# Interface mutations in a minibinder against HupH

A lone tryptophan, set in a β-strand, marks the site examined here on HupH, a hydrogenase expression protein from Aquificales. The binder is a 63-residue miniprotein. All structures and binding changes described are computational predictions, not experimental observations.

Target sequence: MLMNAVPILYEIQKALEDFIKTGQNHIIYTNKIPLSEEDKEFLLDVLGEGSIKIEYKSKREYITFKETSLIGVWLGVVHDVERKPILEILEINSFPFMLQAPKEDMEDSIKRLKDILKDFENKGGKDYV

Starting binder sequence: MTIEEIQAAERRALALRIVALAREFAGVPPDDPEARLEVYLYDPEGNPEVTGTVLSPAAQALQ

Modelled complex:
């Protein structure tokens, strides 16, 4: 049987080296890799457990990231609204990217501010001066 | 300082750094009063401590 855990560990090593050089994060979607139970046990034994867990809850999302013993390597689990796991990842980053604000939400904030400021200008400034 | 004490201090410093990054970058929806992000630090016995919480603006208004 092919061992799939060892290639993942080499990918993590490369990703850590790249992050140190450039700040580029990396995500491995482990739920999409065919891992035997032996592969999973070996991988988890090597990764180990760190001391930090990040938990994000909202009406629609439940997302956890657990630090491994390898600093900068996070085990992430995304859950659906029924708290059922739907995505499992390893992320190499100082702070998990998946928890960062999407740029699309920031663009919406800019649009809202433009509308607010435009209303302010129209009410506070006369069109003729 | 023992090796264990140095390691515990480094983990706490990292947890506080994670909280600071979360406050700067996390996408907590502003109008969801239930939305929050919590950072936990676990001791060697597995006991959690919340080292920081990021609340939505709506959740902050309820405090």
């Amino acid at each position: 049987m092919l061992m799939n855990a060892v290639p993942i560990l080499y990918e993590i090593q490369k990703a850590l080296e790249d992050f140190i050089k450039t700040g580029q994060n990396h995500i491995i979607y482990t739920n999409k890799i065919p891992l035997s139970e032996e592969d999973k046990e070996f991988l988890l034994d090597v990764l180990g457990e760190g001391s930090i867990k990040i938990e994000y809850k909202s009406k629609r999302e439940y997302i956890t990231f657990k630090e491994t013993s390898l600093i900068g390597v996070w085990l992430g689990v995304v859950h659906d609204v029924e708290r059922k796991p739907i995505l499992e990842i390893l992320e190499i980053n100082s702070f998990p990217f998946m928890l960062q604000a999407p740029k699309e939400d920031m663009e919406d904030s800019i649009k809202r501010l433009k509308d607010i400021l435009k209303d302010f200008e129209n009410k506070g400034g006369k069109d003729y001066v | 300082m023992t090796i264990e004490e140095i390691q515990a201090a480094e983990r706490r410093a990292l947890a506080l750094r994670i909280v600071a990054l979360a406050r700067e970058f996390a996408g907590v929806p502003p109008d969801d009063p239930e939305a929050r992000l919590e950072v936990y630090l676990y001791d060697p016995e597995g006991n959690p401590e919340v080292t920081g919480t990021v609340l939505s603006p709506a959740a902050q208004a309820l405090q």

Mutations always refer to the binder. Each variant is made from, and compared with, the best design so far, initially the starting sequence.

## The binder's first strand and helix

Binding by the Tyr40Glu variant is predicted to trail that of the starting design. An aromatic residue on the binder's first strand gives way to an acid. Neither design can be placed reliably on the target, so contacts cannot explain the difference.

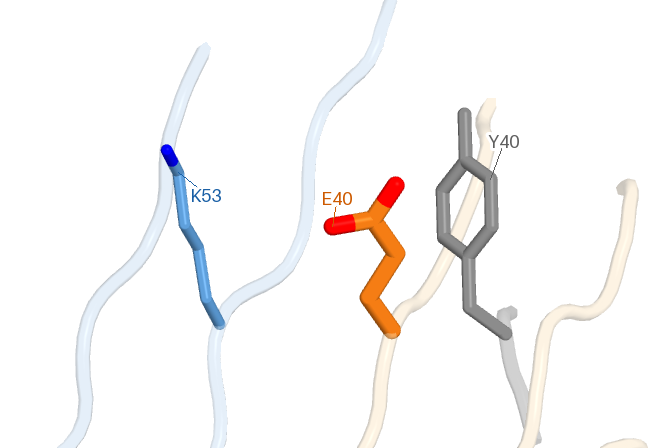
Tyr40Glu near target Lys53, with the earlier binder laid onto the new pose, the old side chain gray, the new one orange and the target residue blue. In every panel, a dashed line is a polar contact in that particular model; some don't hold up in repeat predictions, and the text doesn't count them.

Against the starting design, Tyr40Ala is predicted to give a poorer binder. The pose is again uncertain. Both replacements remove a large side chain suited to β-strands, which may matter more than charge, and Tyr40 stays.

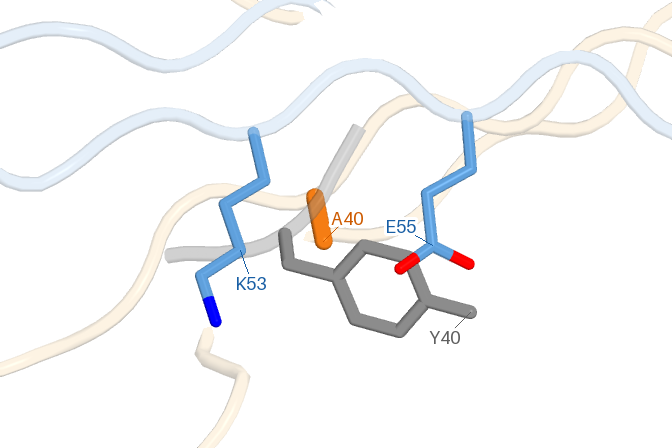
Tyr40Ala beside target Lys53 and Glu55.

With Leu14Arg, the binder's modelled hold on the target tightens greatly. A well-defined pose emerges, in which the arginine reaches from the first helix to lie against target Ile52 and form a salt bridge with target Glu67. Arginine offers a greasy stem and a charged tip that leucine lacks, a combination that probably helps fix the helix in place. The mutation is carried forward.

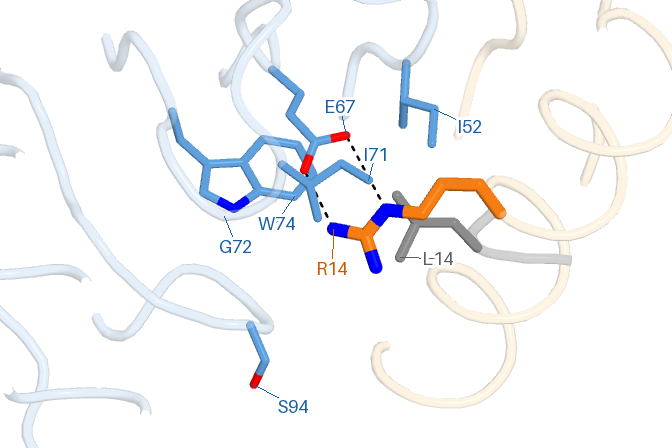
Leu14Arg among target Ile52, Glu67, Ile71 and Trp74.

Arg14Lys seems, in the predictions, to diminish affinity sharply. Lysine keeps both the contact with target Ile52 and the salt bridge to Glu67, and binder Phe25 even gains contact with target Phe95, so the contacts do not account for the loss. Positive charge alone appears insufficient, perhaps because arginine's flat guanidinium group offers better hydrogen-bonding geometry.

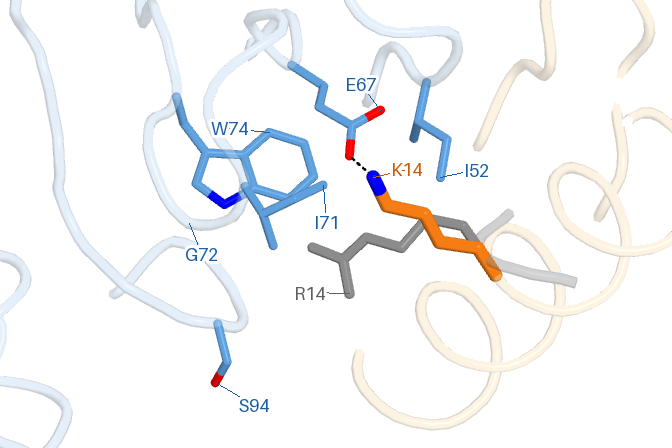
Arg14Lys with target Ile52, Glu67, Ile71 and Trp74.

Relative to the best design so far, Phe25Leu does not appreciably alter the computed association. At the end of the helix, phenylalanine rests on target Gln100 and makes a backbone hydrogen bond to Ala101. Leucine loses that bond but touches target Phe95 as well as Gln100, apparently an even trade. Phe25 is retained.

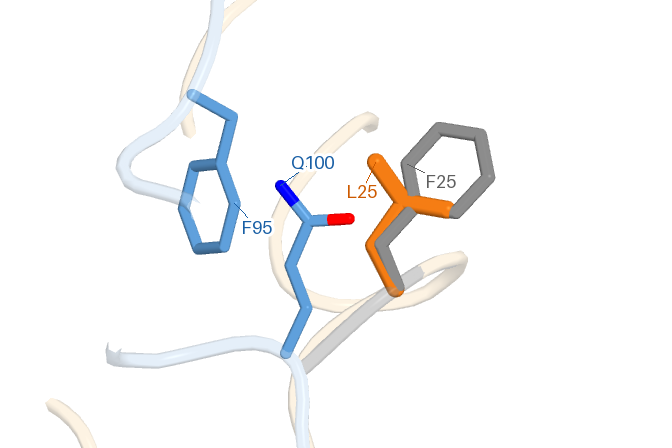
Phe25Leu next to target Phe95 and Gln100.

Where Leu41Val is made, predicted affinity falls steeply. Leucine extends from the first strand to target Ser51, which valine only grazes. Although valine generally favors strands, it seems too short to maintain this contact.

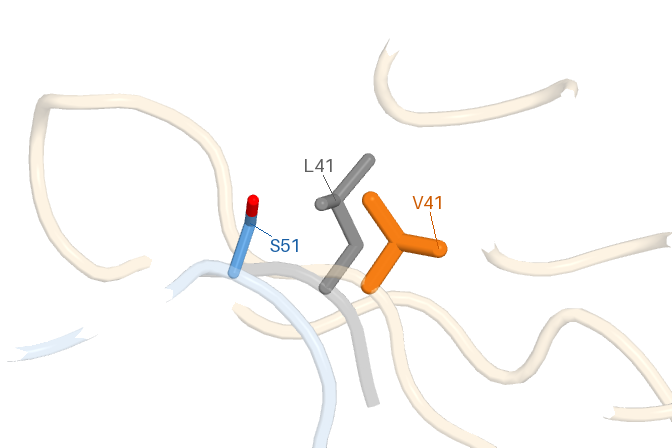
Leu41Val opposite target Ser51.

## The target's hydrophobic patch

Binding by the Ile18Glu + Val39Asp + Tyr40Met variant is predicted to fall far behind that of the best design so far. Beforehand, binder Ile18 sits against target Ile52, Ile54, Trp74 and Phe95. On the binder's strand, Val39 lightly brushes target residues 52 to 54, while Tyr40 lies across target Lys53 and Glu55 and hydrogen-bonds to both. The variant has no reliable pose. Placing acids near a nonpolar patch is a likely cause, though the three effects cannot be separated.

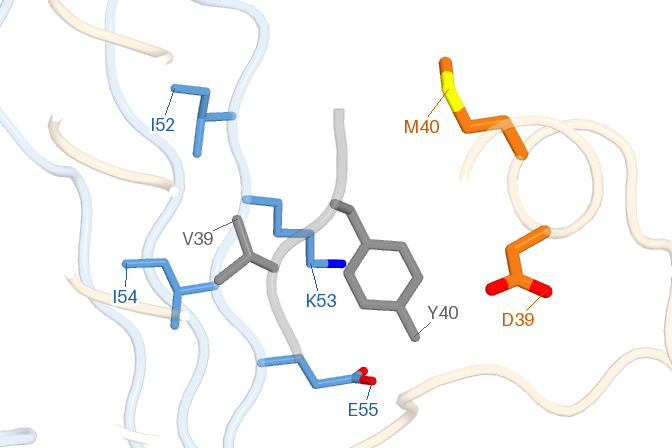
Tyr40Met and Val39Asp near target Ile52, Lys53, Ile54 and Glu55, with the variant laid onto the earlier design's pose.

Against the best design so far, Ile18Arg is predicted to give a much poorer binder. This single change in the helix is enough to leave the pose undefined. Isoleucine fits the aliphatic and aromatic cluster around target Trp74, where arginine would presumably have to bury its charge. The residue that suits position 14 is thus disfavored just one helical turn away.

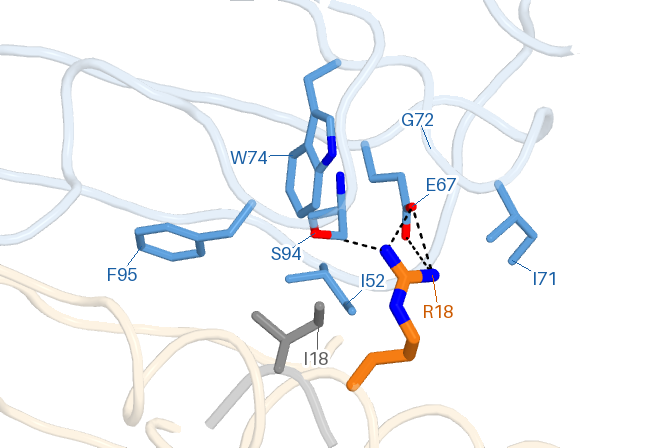
Ile18Arg amid target Ile52, Glu67, Trp74 and Phe95.

With Ala22Pro, the modelled hold on the target loosens greatly. Alanine lies against target Phe95, whereas the proline variant cannot be placed with confidence. Proline lacks the amide hydrogen needed within a helix and probably distorts the segment that covers the patch.

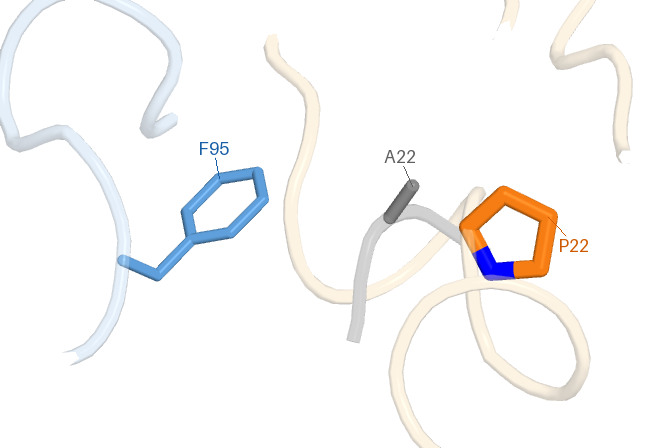
Ala22Pro beside target Phe95.

## The connecting loop and its flanks

Gly27Leu is expected to diminish affinity. The backbone hydrogen bond from this loop position to target Leu99 persists, and leucine adds contact with target Ala101, but binder Leu37 parts from target Leu99. The side chain may shift the loop at a cost that its new contact does not repay.

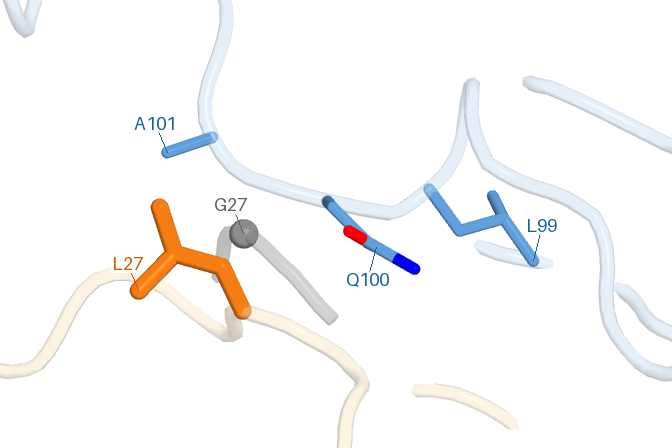
Gly27Leu alongside target Leu99, Gln100 and Ala101.

Relative to the best design so far, Pro29Glu strengthens the predicted association. Proline simply leans on target Tyr56. Glutamate keeps that contact, adds hydrogen bonds to target Tyr56 and Ser58, and forms a salt bridge with Arg60; binder Val28 also settles against Tyr56. One new bond involves the backbone, plausibly because replacing proline frees an amide hydrogen. These gains appear to outweigh the nearby negative charge of target Glu61, and the mutation is kept alongside Leu14Arg.

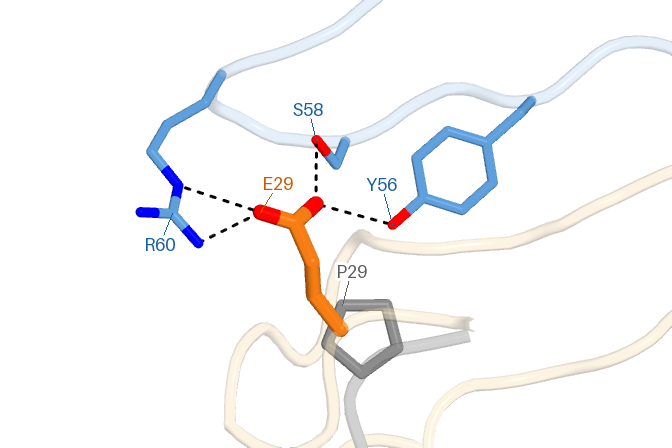
Pro29Glu with target Tyr56, Ser58 and Arg60.

Where Arg11Gly + Phe25Asp + Gly27Asp is introduced, computed affinity drops sharply. Glycine gives up the helix contact that Arg11 makes with target Ser51, and Asp25 only skims target residues 99 to 101, losing the backbone bond to Ala101. Asp27 stays bonded to target Leu99 and meets Gln100 and Ala101, but approaches the like-charged Asp105. Binder Glu29 also loses hydrogen bonds to target Tyr56 and Ser58. Lost packing, repulsion and a less stable helix could all contribute.

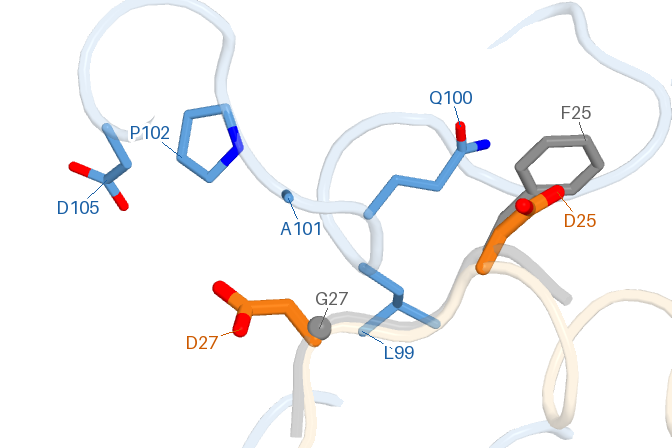
Gly27Asp and Phe25Asp near target Leu99, Gln100, Ala101 and Asp105.

Binding by the Glu29Asp + Glu34Asp + Glu38Thr variant is predicted to resemble that of the best design so far. Asp29 keeps only the backbone bond to target Tyr56 and the salt bridge with Arg60. Asp34 no longer reaches target Lys59, and binder Tyr40 loses its packing against target Lys53. Thr38 preserves backbone pairing with target Glu55 while removing a like charge beside it, which may offset those losses. The variant is not adopted.

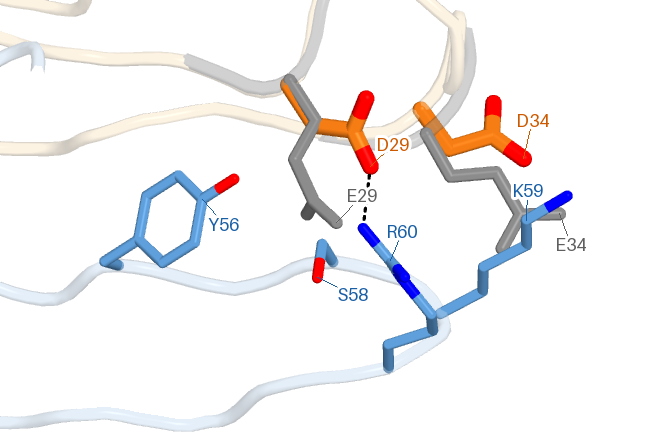
Glu29Asp and Glu34Asp with target Tyr56, Ser58, Lys59 and Arg60.

Against the best design so far, Ala26Leu is predicted to leave a far weaker binder. The loop alanine makes only glancing contact with target Phe95 and residues 99 to 101, yet leucine finds no lasting contact at all. Backbone bonds from binder Phe25 to target Ala101 and from binder Glu29 to target Tyr56 disappear, although binder Ala35 now meets Tyr56. The larger residue probably displaces the loop: light contact need not mean spare room.

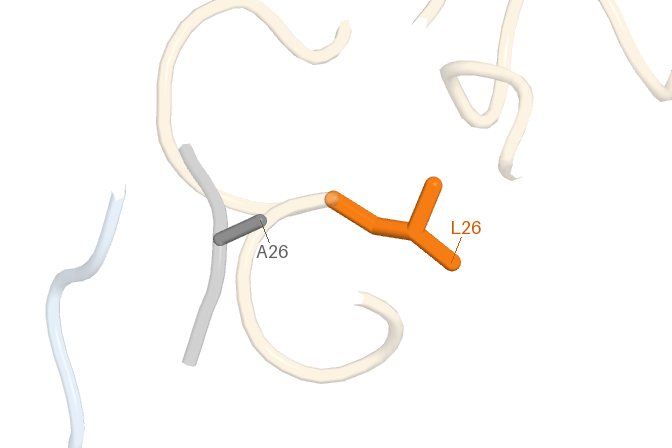
Ala26Leu, with the earlier binder laid onto the new pose and no target residue near enough to be drawn.

## The paired strands and adjoining loop

With Glu29Gly + Tyr40Lys + Leu41Thr, the binder's predicted hold loosens markedly. Gly29 and Lys40 retain only their backbone bonds, to target Tyr56 and Lys53 respectively, so the salt bridge to target Arg60 and the tyrosine's side-chain contacts vanish. Thr41 scarcely reaches target Ser51, echoing valine at that position. Binder Ala15 leaves target Ile52, while binder Ala26 gains target Phe95. Backbone bonding seems insufficient without side-chain support, though no single mutation can be blamed.

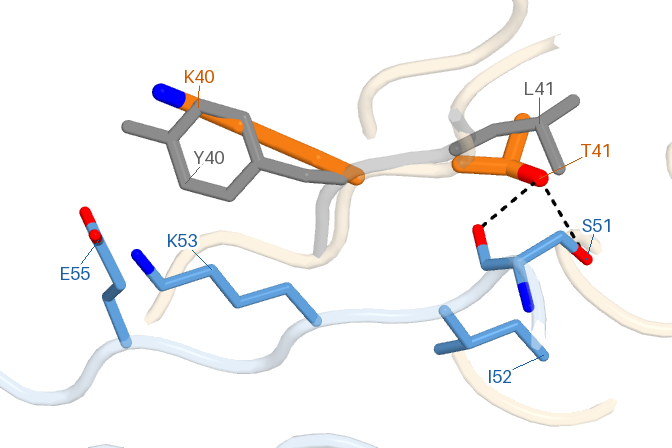
Tyr40Lys and Leu41Thr facing target Ser51, Ile52, Lys53 and Glu55.

Val28Leu + Leu37Ile + Glu38Thr seems to leave modelled affinity essentially intact. Leu28 lies against target Tyr56 as valine does, and Ile37 exchanges target Ile54 and Leu99 for that same ring. Binder Glu29 loses its Tyr56 contacts, while Thr38 again removes an acid beside target Glu55. These changes may roughly cancel, and the variant is set aside.

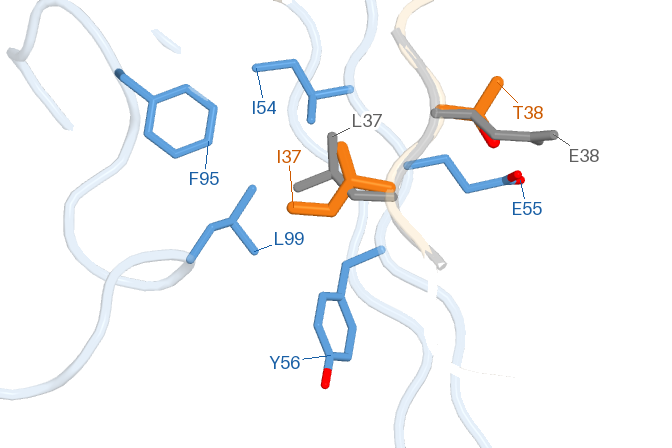
Leu37Ile and Glu38Thr near target Ile54, Glu55, Tyr56 and Leu99.

Relative to the best design so far, Ile18Trp + Val28Phe + Glu29Leu greatly weakens the computed association. No dependable pose remains. Tryptophan may be too large for the place isoleucine fills beside target Trp74, phenylalanine may crowd target Tyr56, and leucine cannot reproduce glutamate's polar side-chain contacts. Their separate contributions are unresolved.

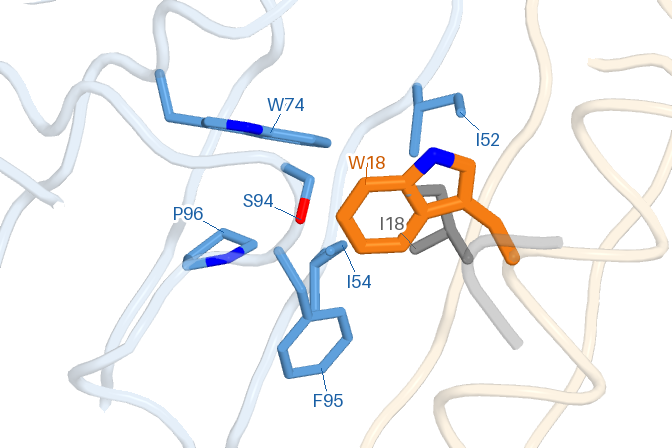
Ile18Trp among target Ile52, Ile54, Trp74 and Phe95.

Where Phe25Leu + Gly27His + Glu38Lys is introduced, predicted affinity climbs. His27 keeps the backbone bond to target Leu99 and spreads over Gln100, Ala101 and Pro102. Binder Leu25 and Ala26 both meet target Phe95, although the backbone bond to target Ala101 and the contact of binder Leu37 with target Leu99 are lost. Lys38 maintains pairing with target Glu55 without the like charge, and binder Glu29 is no longer close to target Glu61. Since Phe25Leu alone is about neutral in an earlier design, the benefit plausibly comes from the other mutations or from the combination. All three are carried forward.

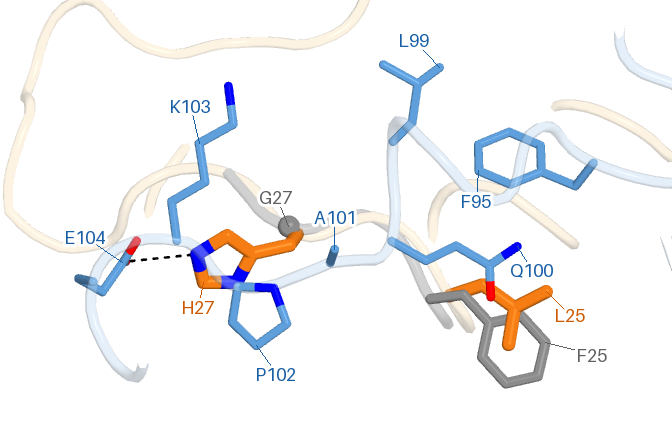
Gly27His and Phe25Leu with target Phe95, Leu99, Gln100, Ala101 and Pro102.

Binding by the Tyr40Ile variant is predicted to be comparable to that of the best design so far. Isoleucine keeps both the backbone bond and the packing with target Lys53, but gives up tyrosine's contacts with target Glu55. The hydrogen bond to Glu55 therefore looks dispensable when a bulky, strand-favoring residue still covers Lys53. Tyr40 is retained.

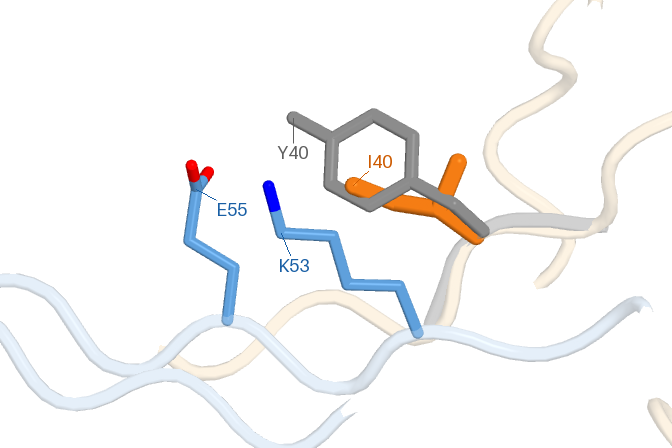
Tyr40Ile opposite target Lys53 and Glu55.

## The whole interface

The best design overall carries Leu14Arg + Phe25Leu + Gly27His + Pro29Glu + Glu38Lys. It has a confidently modelled interface and is predicted to bind far better than the starting design.

Final binder sequence: MTIEEIQAAERRARALRIVALARELAHVEPDDPEARLKVYLYDPEGNPEVTGTVLSPAAQALQ

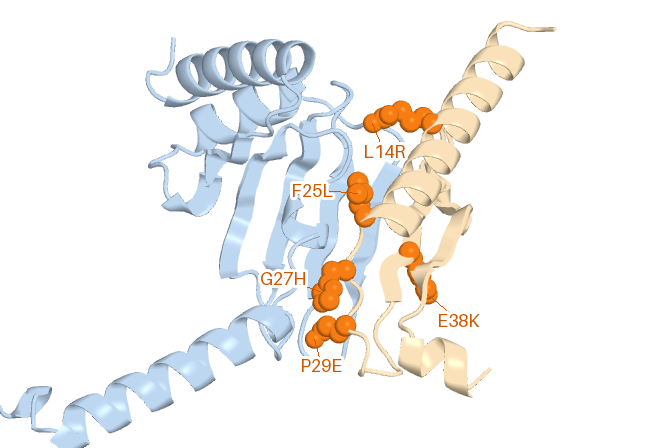
The final complex, with the target pale blue, the binder pale orange and side chains that differ from the start shown as orange spheres.

The predictions favor an unbroken helix that covers target Ile52, Ile54, Trp74 and Phe95 with small or medium nonpolar side chains, centered on binder Ile18 and supported by Ala15, Leu21, Ala22 and Leu25. At the edge of this patch, binder position 14 is best served by arginine paired with target Glu67; lysine is a poor substitute.

In the binder's loop, they favor a small residue at 26 and an acid at 29, near target Ser58 and Arg60. Histidine at 27 fits along target residues 99 to 102, at least in company with Leu25 and Lys38. The binder's strand pairs through its backbone with target Ser51, Lys53, Glu55 and Lys57, and does best with tyrosine or isoleucine at 40, leucine at 41 and possibly a non-acidic residue at 38.

The predictions argue against charge at binder position 18, proline at 22, leucine at 26 or 27, alanine or glutamate at 40, and a shorter side chain at 41. Tryptophan at 18 and acids at 25, 27 or 39 are also suspect, although that evidence comes only from combined mutations.